The starting design was an 89-residue minibinder that laid two helices against a PepSY domain-containing protein from Thermaceae.

Target sequence: MGLEQALEVAQRYLEQRPEPYKAELKYKRREGWLVWEFRLGGFEVWVDAQNGRVNYLRPRPIPPHARRPHLPFQQALSLARTLVPQVEKLELKPKEGLLIWEVRGGPQEIWLDAQSGRVLRRNP

Starting binder: DDLIFLATRLMNFYMDIVDKIKKKIKETGNYDKKKLKALKEALRDYRESVFEFLIKIYEGVSKKELKKALKKVIKKRKKLKKEIKKFLQ

Predicted starting complex, target first:
Amino acid sequence: MGLEQALEVAQRYLEQRPEPYKAELKYKRREGWLVWEFRLGGFEVWVDAQNGRVNYLRPRPIPPHARRPHLPFQQALSLARTLVPQVEKLELKPKEGLLIWEVRGGPQEIWLDAQSGRVLRRNP
Amino acid sequence: DDLIFLATRLMNFYMDIVDKIKKKIKETGNYDKKKLKALKEALRDYRESVFEFLIKIYEGVSKKELKKALKKVIKKRKKLKKEIKKFLQ
Repeated sequence: MGLEQALEVAQRYLEQRPEPYKAELKYKRREGWLVWEFRLGGFEVWVDAQNGRVNYLRPRPIPPHARRPHLPFQQALSLARTLVPQVEKLELKPKEGLLIWEVRGGPQEIWLDAQSGRVLRRNP
Repeated sequence: DDLIFLATRLMNFYMDIVDKIKKKIKETGNYDKKKLKALKEALRDYRESVFEFLIKIYEGVSKKELKKALKKVIKKRKKLKKEIKKFLQ
């Protein structure tokens, strides 16, 4: 199940369909689940990547950095897709005094400036 | 925590019922508007009680308070099941 399908599932539970400040494909070792982990709307939601059910829903306060001006998730996702073929992580983070969208796709890790979308780092 | 997974399953029941009701309305094409209104209210009340329970788990309230919140979920689920039966008749 892809990121956008999983995000649609998560947003259905939250009524207002908030945009996330985190989406990450994760293996939850304790549970044995491959999930899309989202943080959105004051909640953390795990959508099972194999069957599309919500396995976990909890309150998670929106951090102060996510309330600062930044590119919306959908714009950051569009930019990330020009840089990696499959986005496995897109997360708004404070890093080294900057606000970034952290992108991971396969072996690549990329930092986008959260306001301009400029590529700040690329590894490798 | 087992309580978080319980609350998640209770929320999944809500979503399954919403989907089943939408399917039933599409299949019949004709339904009692007053019964649907009552059903929607019971659905909303159930959903709100489940979120209240979930929030209280994370707030770390007493076991007594958690049990009271869970009893409210169960009460709203009983009402919801009754309204589902009325709507399907």

All structures and binding effects here are computed estimates that would need confirming at the bench.

On binder helix 1, Ile4, Phe5 and Thr8 rested on the target strand around Tyr56, while Met11, Asn12 and Met15 gathered around target Tyr13. Binder Asp16 and Asp19 formed salt bridges with target Arg53 and Arg12, respectively. On helix 2, Arg47 reached target Tyr13 and Glu15, and binder Phe51, Leu54 and Tyr58 covered a patch made of target Phe43, Leu57, Arg58 and Pro59.

In round 1, p.Tyr58Ile made the predicted interaction weaker than that of the parent sequence, meaning the best design so far. Isoleucine still lay against target Arg58 and Pro59 but lacked tyrosine's hydrogen bond to Arg58, which may explain the drop. Hydrogen bonds also shifted elsewhere: the backbones of binder Thr8 and Asn12 bonded to target Tyr13, and binder Tyr14 to target Glu15, while binder Arg47 let go of the Tyr13 backbone.

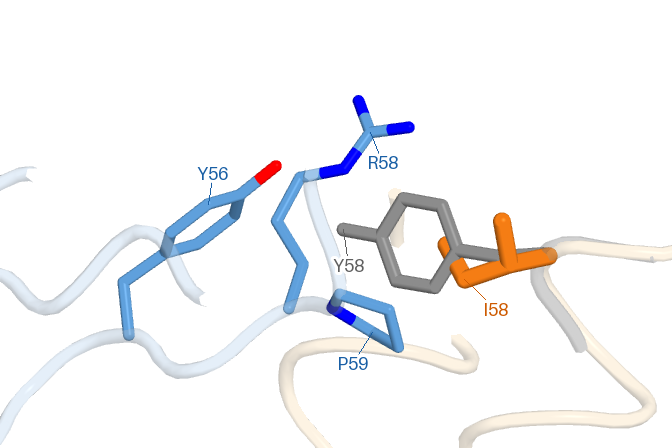
The p.Tyr58Ile edit, with the old side chain gray, the new one orange, and target Tyr56, Arg58 and Pro59 blue. Here and below, any dashes link polar atoms that lie close in one sampled model; the description keeps to bonds found in a majority of the models.

Round 2's variant, p.Arg47Lys, was predicted to be strongly affinity-lowering. Arginine had hydrogen-bonded to the backbone of target Tyr13 and lain against Glu15 in a salt bridge. With lysine, the binder could not be placed reliably. Since the charge was kept, arginine's reach and flat guanidinium group probably mattered.

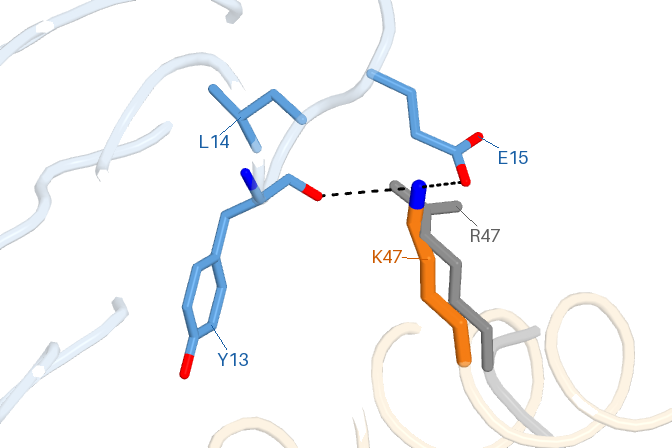
Edit p.Arg47Lys beside target Tyr13, Leu14 and Glu15.

When p.Phe51Leu was modeled in round 3, the complex was greatly destabilized, with no dependable binding mode. The phenyl ring had sat on target Phe43 and Leu57, and the smaller leucine presumably could not cover that hydrophobic patch as well.

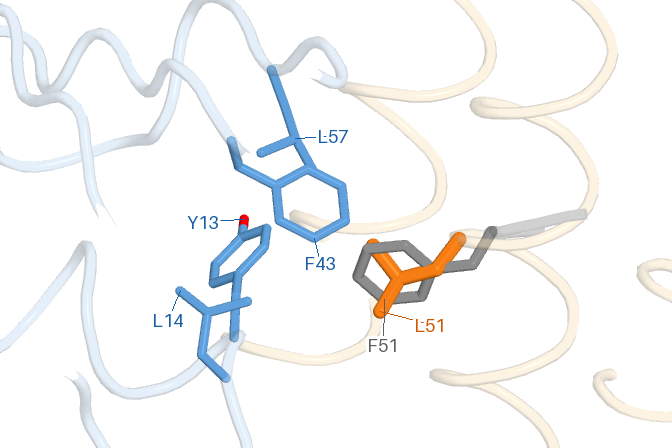
Edit p.Phe51Leu among target Tyr13, Leu14, Phe43 and Leu57.

When p.Asp2Glu went into the binder in round 4, predicted affinity rose. Neither acid made a lasting target contact from this spot at the start of helix 1. Binder Phe51 picked up target Leu14, but the contacts do not explain how so distant an edit helped. Glu2 was carried forward.

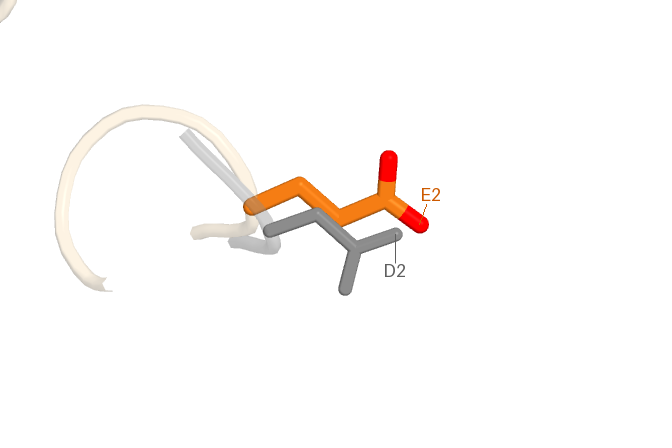
Edit p.Asp2Glu, with no target residue near enough to draw.

Round 5's p.Arg47Glu was likely a major setback, and it gave no trustworthy complex. Reversing the charge put an acid where arginine had paired with target Glu15, so repulsion plausibly added to losing the donor for the Tyr13 backbone.

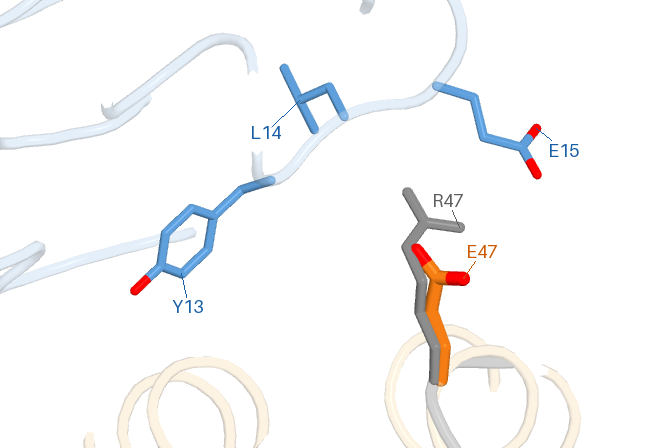
Edit p.Arg47Glu laid onto the parent's pose, near target Tyr13, Leu14 and Glu15.

When p.Met15Glu was introduced in round 6, the modeled complex was far weaker and its arrangement uncertain. Methionine had nestled against Arg12 and Tyr13 on the target helix. An acid might look like a good partner for that arginine, but the site seemed to need nonpolar bulk.

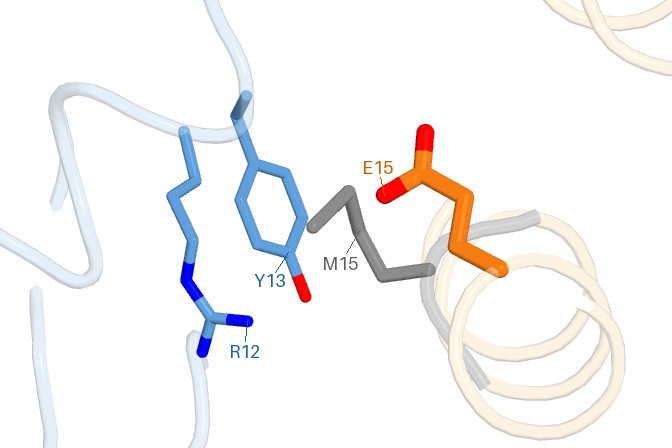
Edit p.Met15Glu overlaid on the parent's pose, with target Arg12 and Tyr13.

In round 7, p.Met15Val weakened the predicted interaction relative to the parent sequence. Valine kept contact with target Tyr13 but lost Arg12. That suggested a need for length as well as hydrophobicity, and valine's poor helix propensity may have contributed.

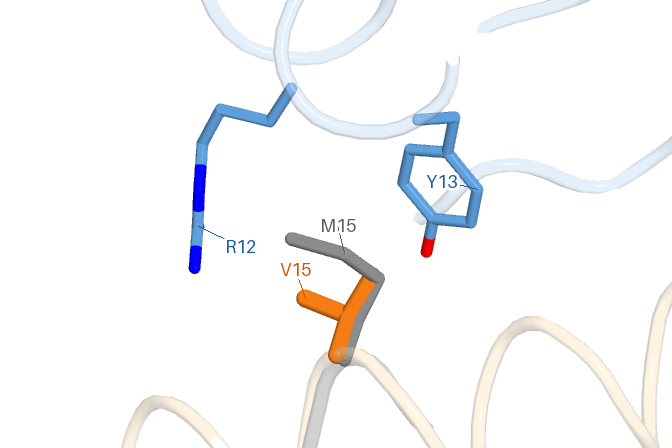
Edit p.Met15Val facing target Arg12 and Tyr13.

Variant p.Asn12Phe, in round 8, was computed to be sharply affinity-lowering, and no convincing placement emerged. Asparagine had hydrogen-bonded to target Tyr13 and the backbone of Val54. A phenyl ring cannot replace those bonds and may also have been too bulky.

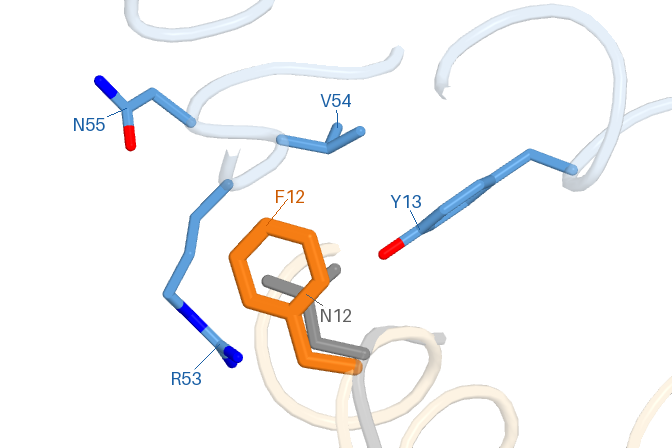
Edit p.Asn12Phe superimposed on the parent's pose, by target Tyr13, Arg53, Val54 and Asn55.

Modeling p.Thr8Phe in round 9 left the complex severely destabilized, without a reliable fit. Threonine had tucked against target Val54, Asn55 and Tyr56 while hydrogen-bonding to the Leu57 backbone. So close to the strand, there was probably no room for a ring.

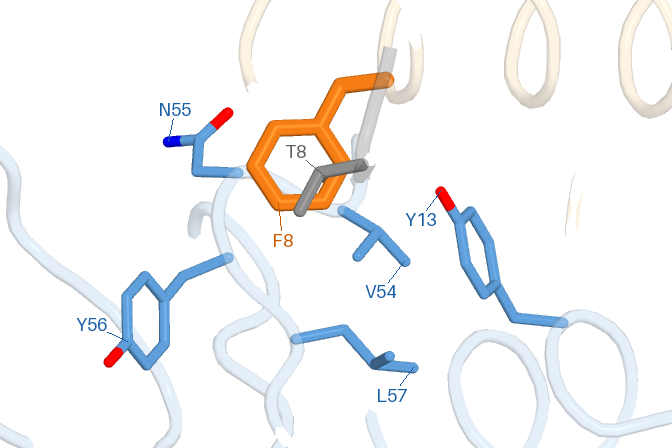
Edit p.Thr8Phe with target Tyr13 and the stretch from Val54 to Leu57.

With p.Ile55Tyr in the binder in round 10, expected affinity rose. Isoleucine on helix 2 had only grazed target Pro59, whereas tyrosine settled onto both Pro59 and Phe43. Aromatic rings pair well with proline and with each other, so the longer side chain likely extended the hydrophobic interface. Tyr55 joined Glu2 in the parent sequence.

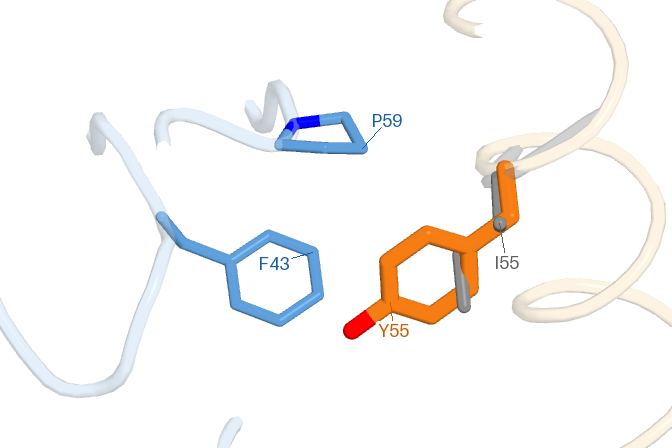
Edit p.Ile55Tyr next to target Phe43 and Pro59.

In round 11, p.Phe51Trp was predicted to be a large setback. Tryptophan met the same target residues as phenylalanine: Leu14, Phe43 and Leu57. However, binder Ile4, Asn12 and Tyr58 lost their packing against target Arg58, Tyr13 and Pro61, respectively. The larger ring may have nudged both helices out of position.

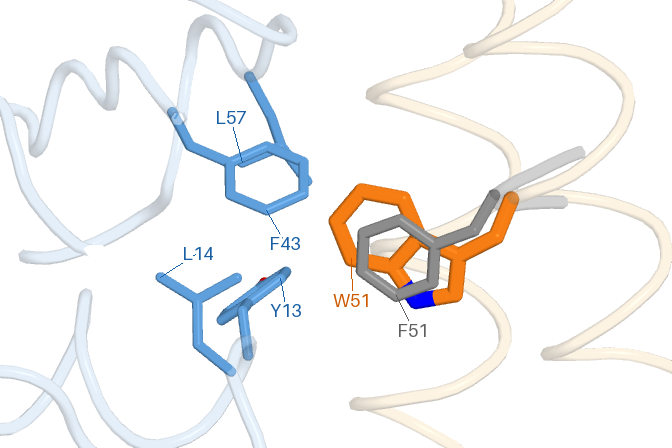
Edit p.Phe51Trp among target Tyr13, Leu14, Phe43 and Leu57.

When p.Arg47Lys was introduced again in round 12, now alongside Glu2 and Tyr55, the computed complex was weaker. The penalty was milder than before, but lysine only brushed target Tyr13 and Glu15, making neither arginine's backbone hydrogen bond nor its salt bridge. Charge alone again appeared insufficient.

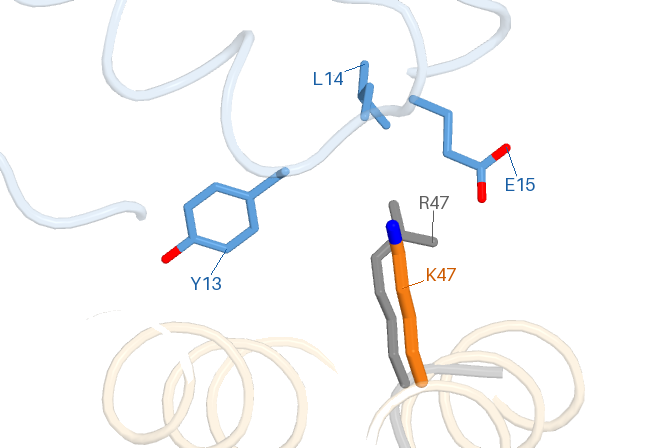
Edit p.Arg47Lys in the updated parent, with target Tyr13, Leu14 and Glu15.

Relative to the parent sequence, round 13's p.Thr8Asn made the predicted interaction much weaker, leaving the binder's position unresolved. Asparagine can hydrogen-bond, but it probably had the wrong shape to copy threonine's snug fit on the target strand and its bond to the Leu57 backbone.

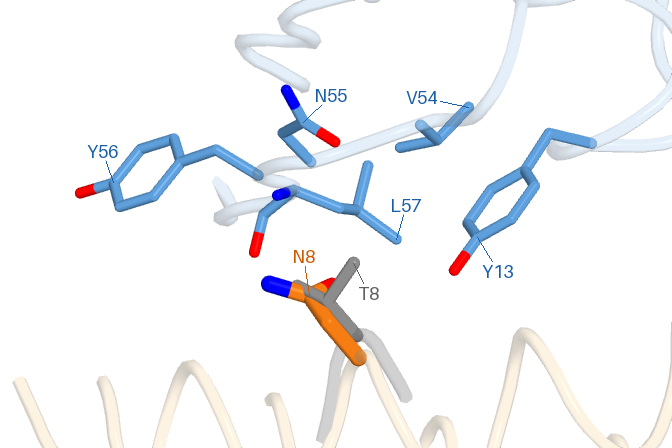
Edit p.Thr8Asn beside target Tyr13 and Val54 through Leu57.

Round 14's variant, p.Tyr58Glu, was predicted to be affinity-enhancing. In this parent, tyrosine lay on target Pro59 and Pro61, without its original hydrogen bond to target Arg58. Glutamate contacted Arg58 and Pro59 and formed a salt bridge with the arginine. Together with the isoleucine result, this suggested that a polar partner for Arg58 counted for more than hydrophobic bulk. Glu58 was kept.

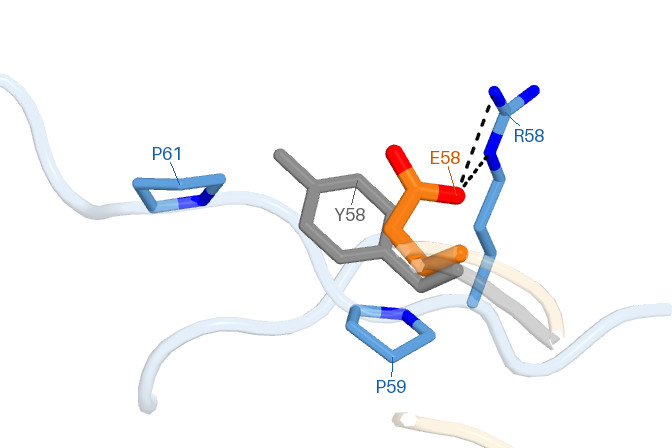
Edit p.Tyr58Glu near target Arg58, Pro59 and Pro61.

When p.Arg47Ala was modeled in round 15, the complex was heavily destabilized and had no well-defined geometry. A methyl group offers nothing in place of the bonds to target Glu15 and the Tyr13 backbone, consistent with arginine acting as an anchor.

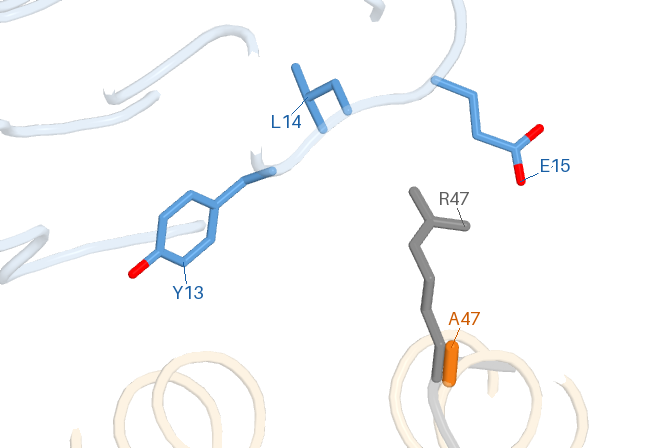
Edit p.Arg47Ala placed on the parent's pose, with target Tyr13, Leu14 and Glu15.

When p.Thr8Val went in for round 16, predicted affinity fell. Valine, nearly threonine's shape, sat against target Val54 through Leu57 but had no hydroxyl to bond with the Leu57 backbone. Binder Ile4 also lost touch with target Arg58. As the drop was smaller than with phenylalanine or asparagine, both shape and hydroxyl seemed to contribute.

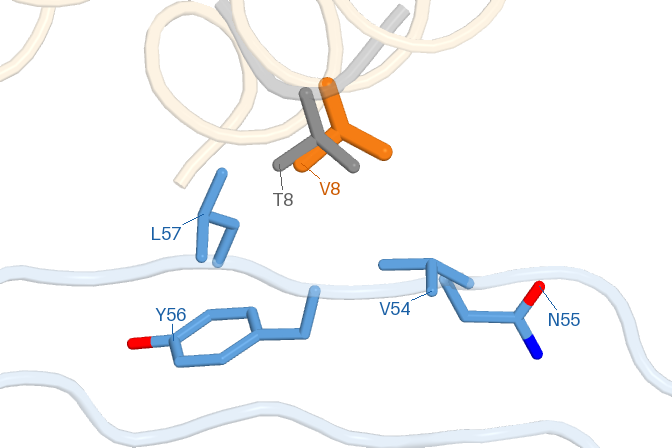
Edit p.Thr8Val along target Val54, Asn55, Tyr56 and Leu57.

In round 17, p.Asn12Arg was likely a wash, and the parent sequence stayed as it was. The new arginine preserved the hydrogen bond to the target Val54 backbone and traded the one to Tyr13 for packing against Tyr13 and Arg53. The nearby positive charge of target Arg53 may have cancelled any gain.

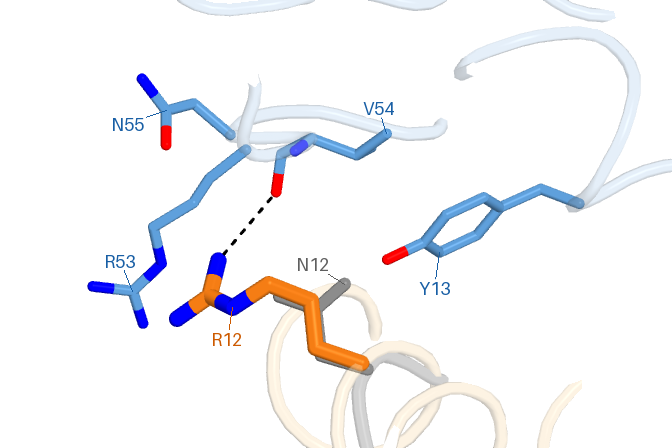
Edit p.Asn12Arg with target Tyr13, Arg53, Val54 and Asn55.

The best design overall was p.Asp2Glu/p.Ile55Tyr/p.Tyr58Glu, which was predicted to bind far better than the start and had a confidently modeled interface.

Final binder: DELIFLATRLMNFYMDIVDKIKKKIKETGNYDKKKLKALKEALRDYRESVFEFLYKIEEGVSKKELKKALKKVIKKRKKLKKEIKKFLQ

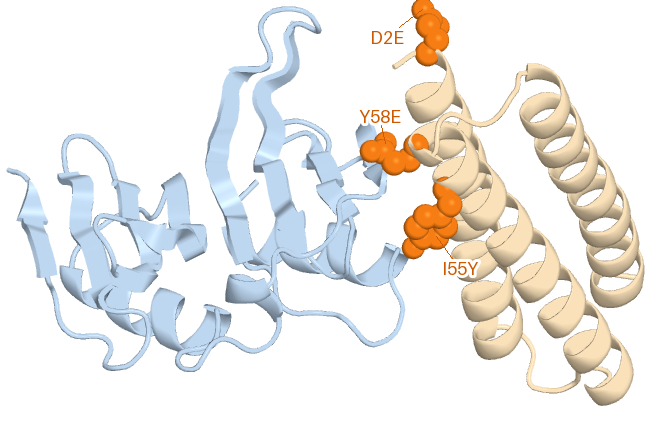
The final complex, with the target pale blue, the binder pale orange and the side chains changed from the start as orange spheres.

For this target, the predictions favored a binder that hydrogen-bonded to exposed backbone and matched the neighboring hydrophobic surfaces in size. On helix 1, that meant Thr8 against the target strand, a donor at position 12 for the target Val54 backbone (asparagine or arginine), and a long, nonpolar Met15 across target Arg12 and Tyr13. Glu2 was also favored, for no clear structural reason. On helix 2, it meant Arg47 for target Tyr13 and Glu15, aromatic Phe51 and Tyr55 over the target's Phe43 and Pro59 patch, and acidic Glu58 opposite target Arg58. The predictions argued against replacing binder Arg47 or Thr8 even conservatively, shrinking or enlarging Phe51, putting a phenyl ring at position 12, or making position 15 short or acidic.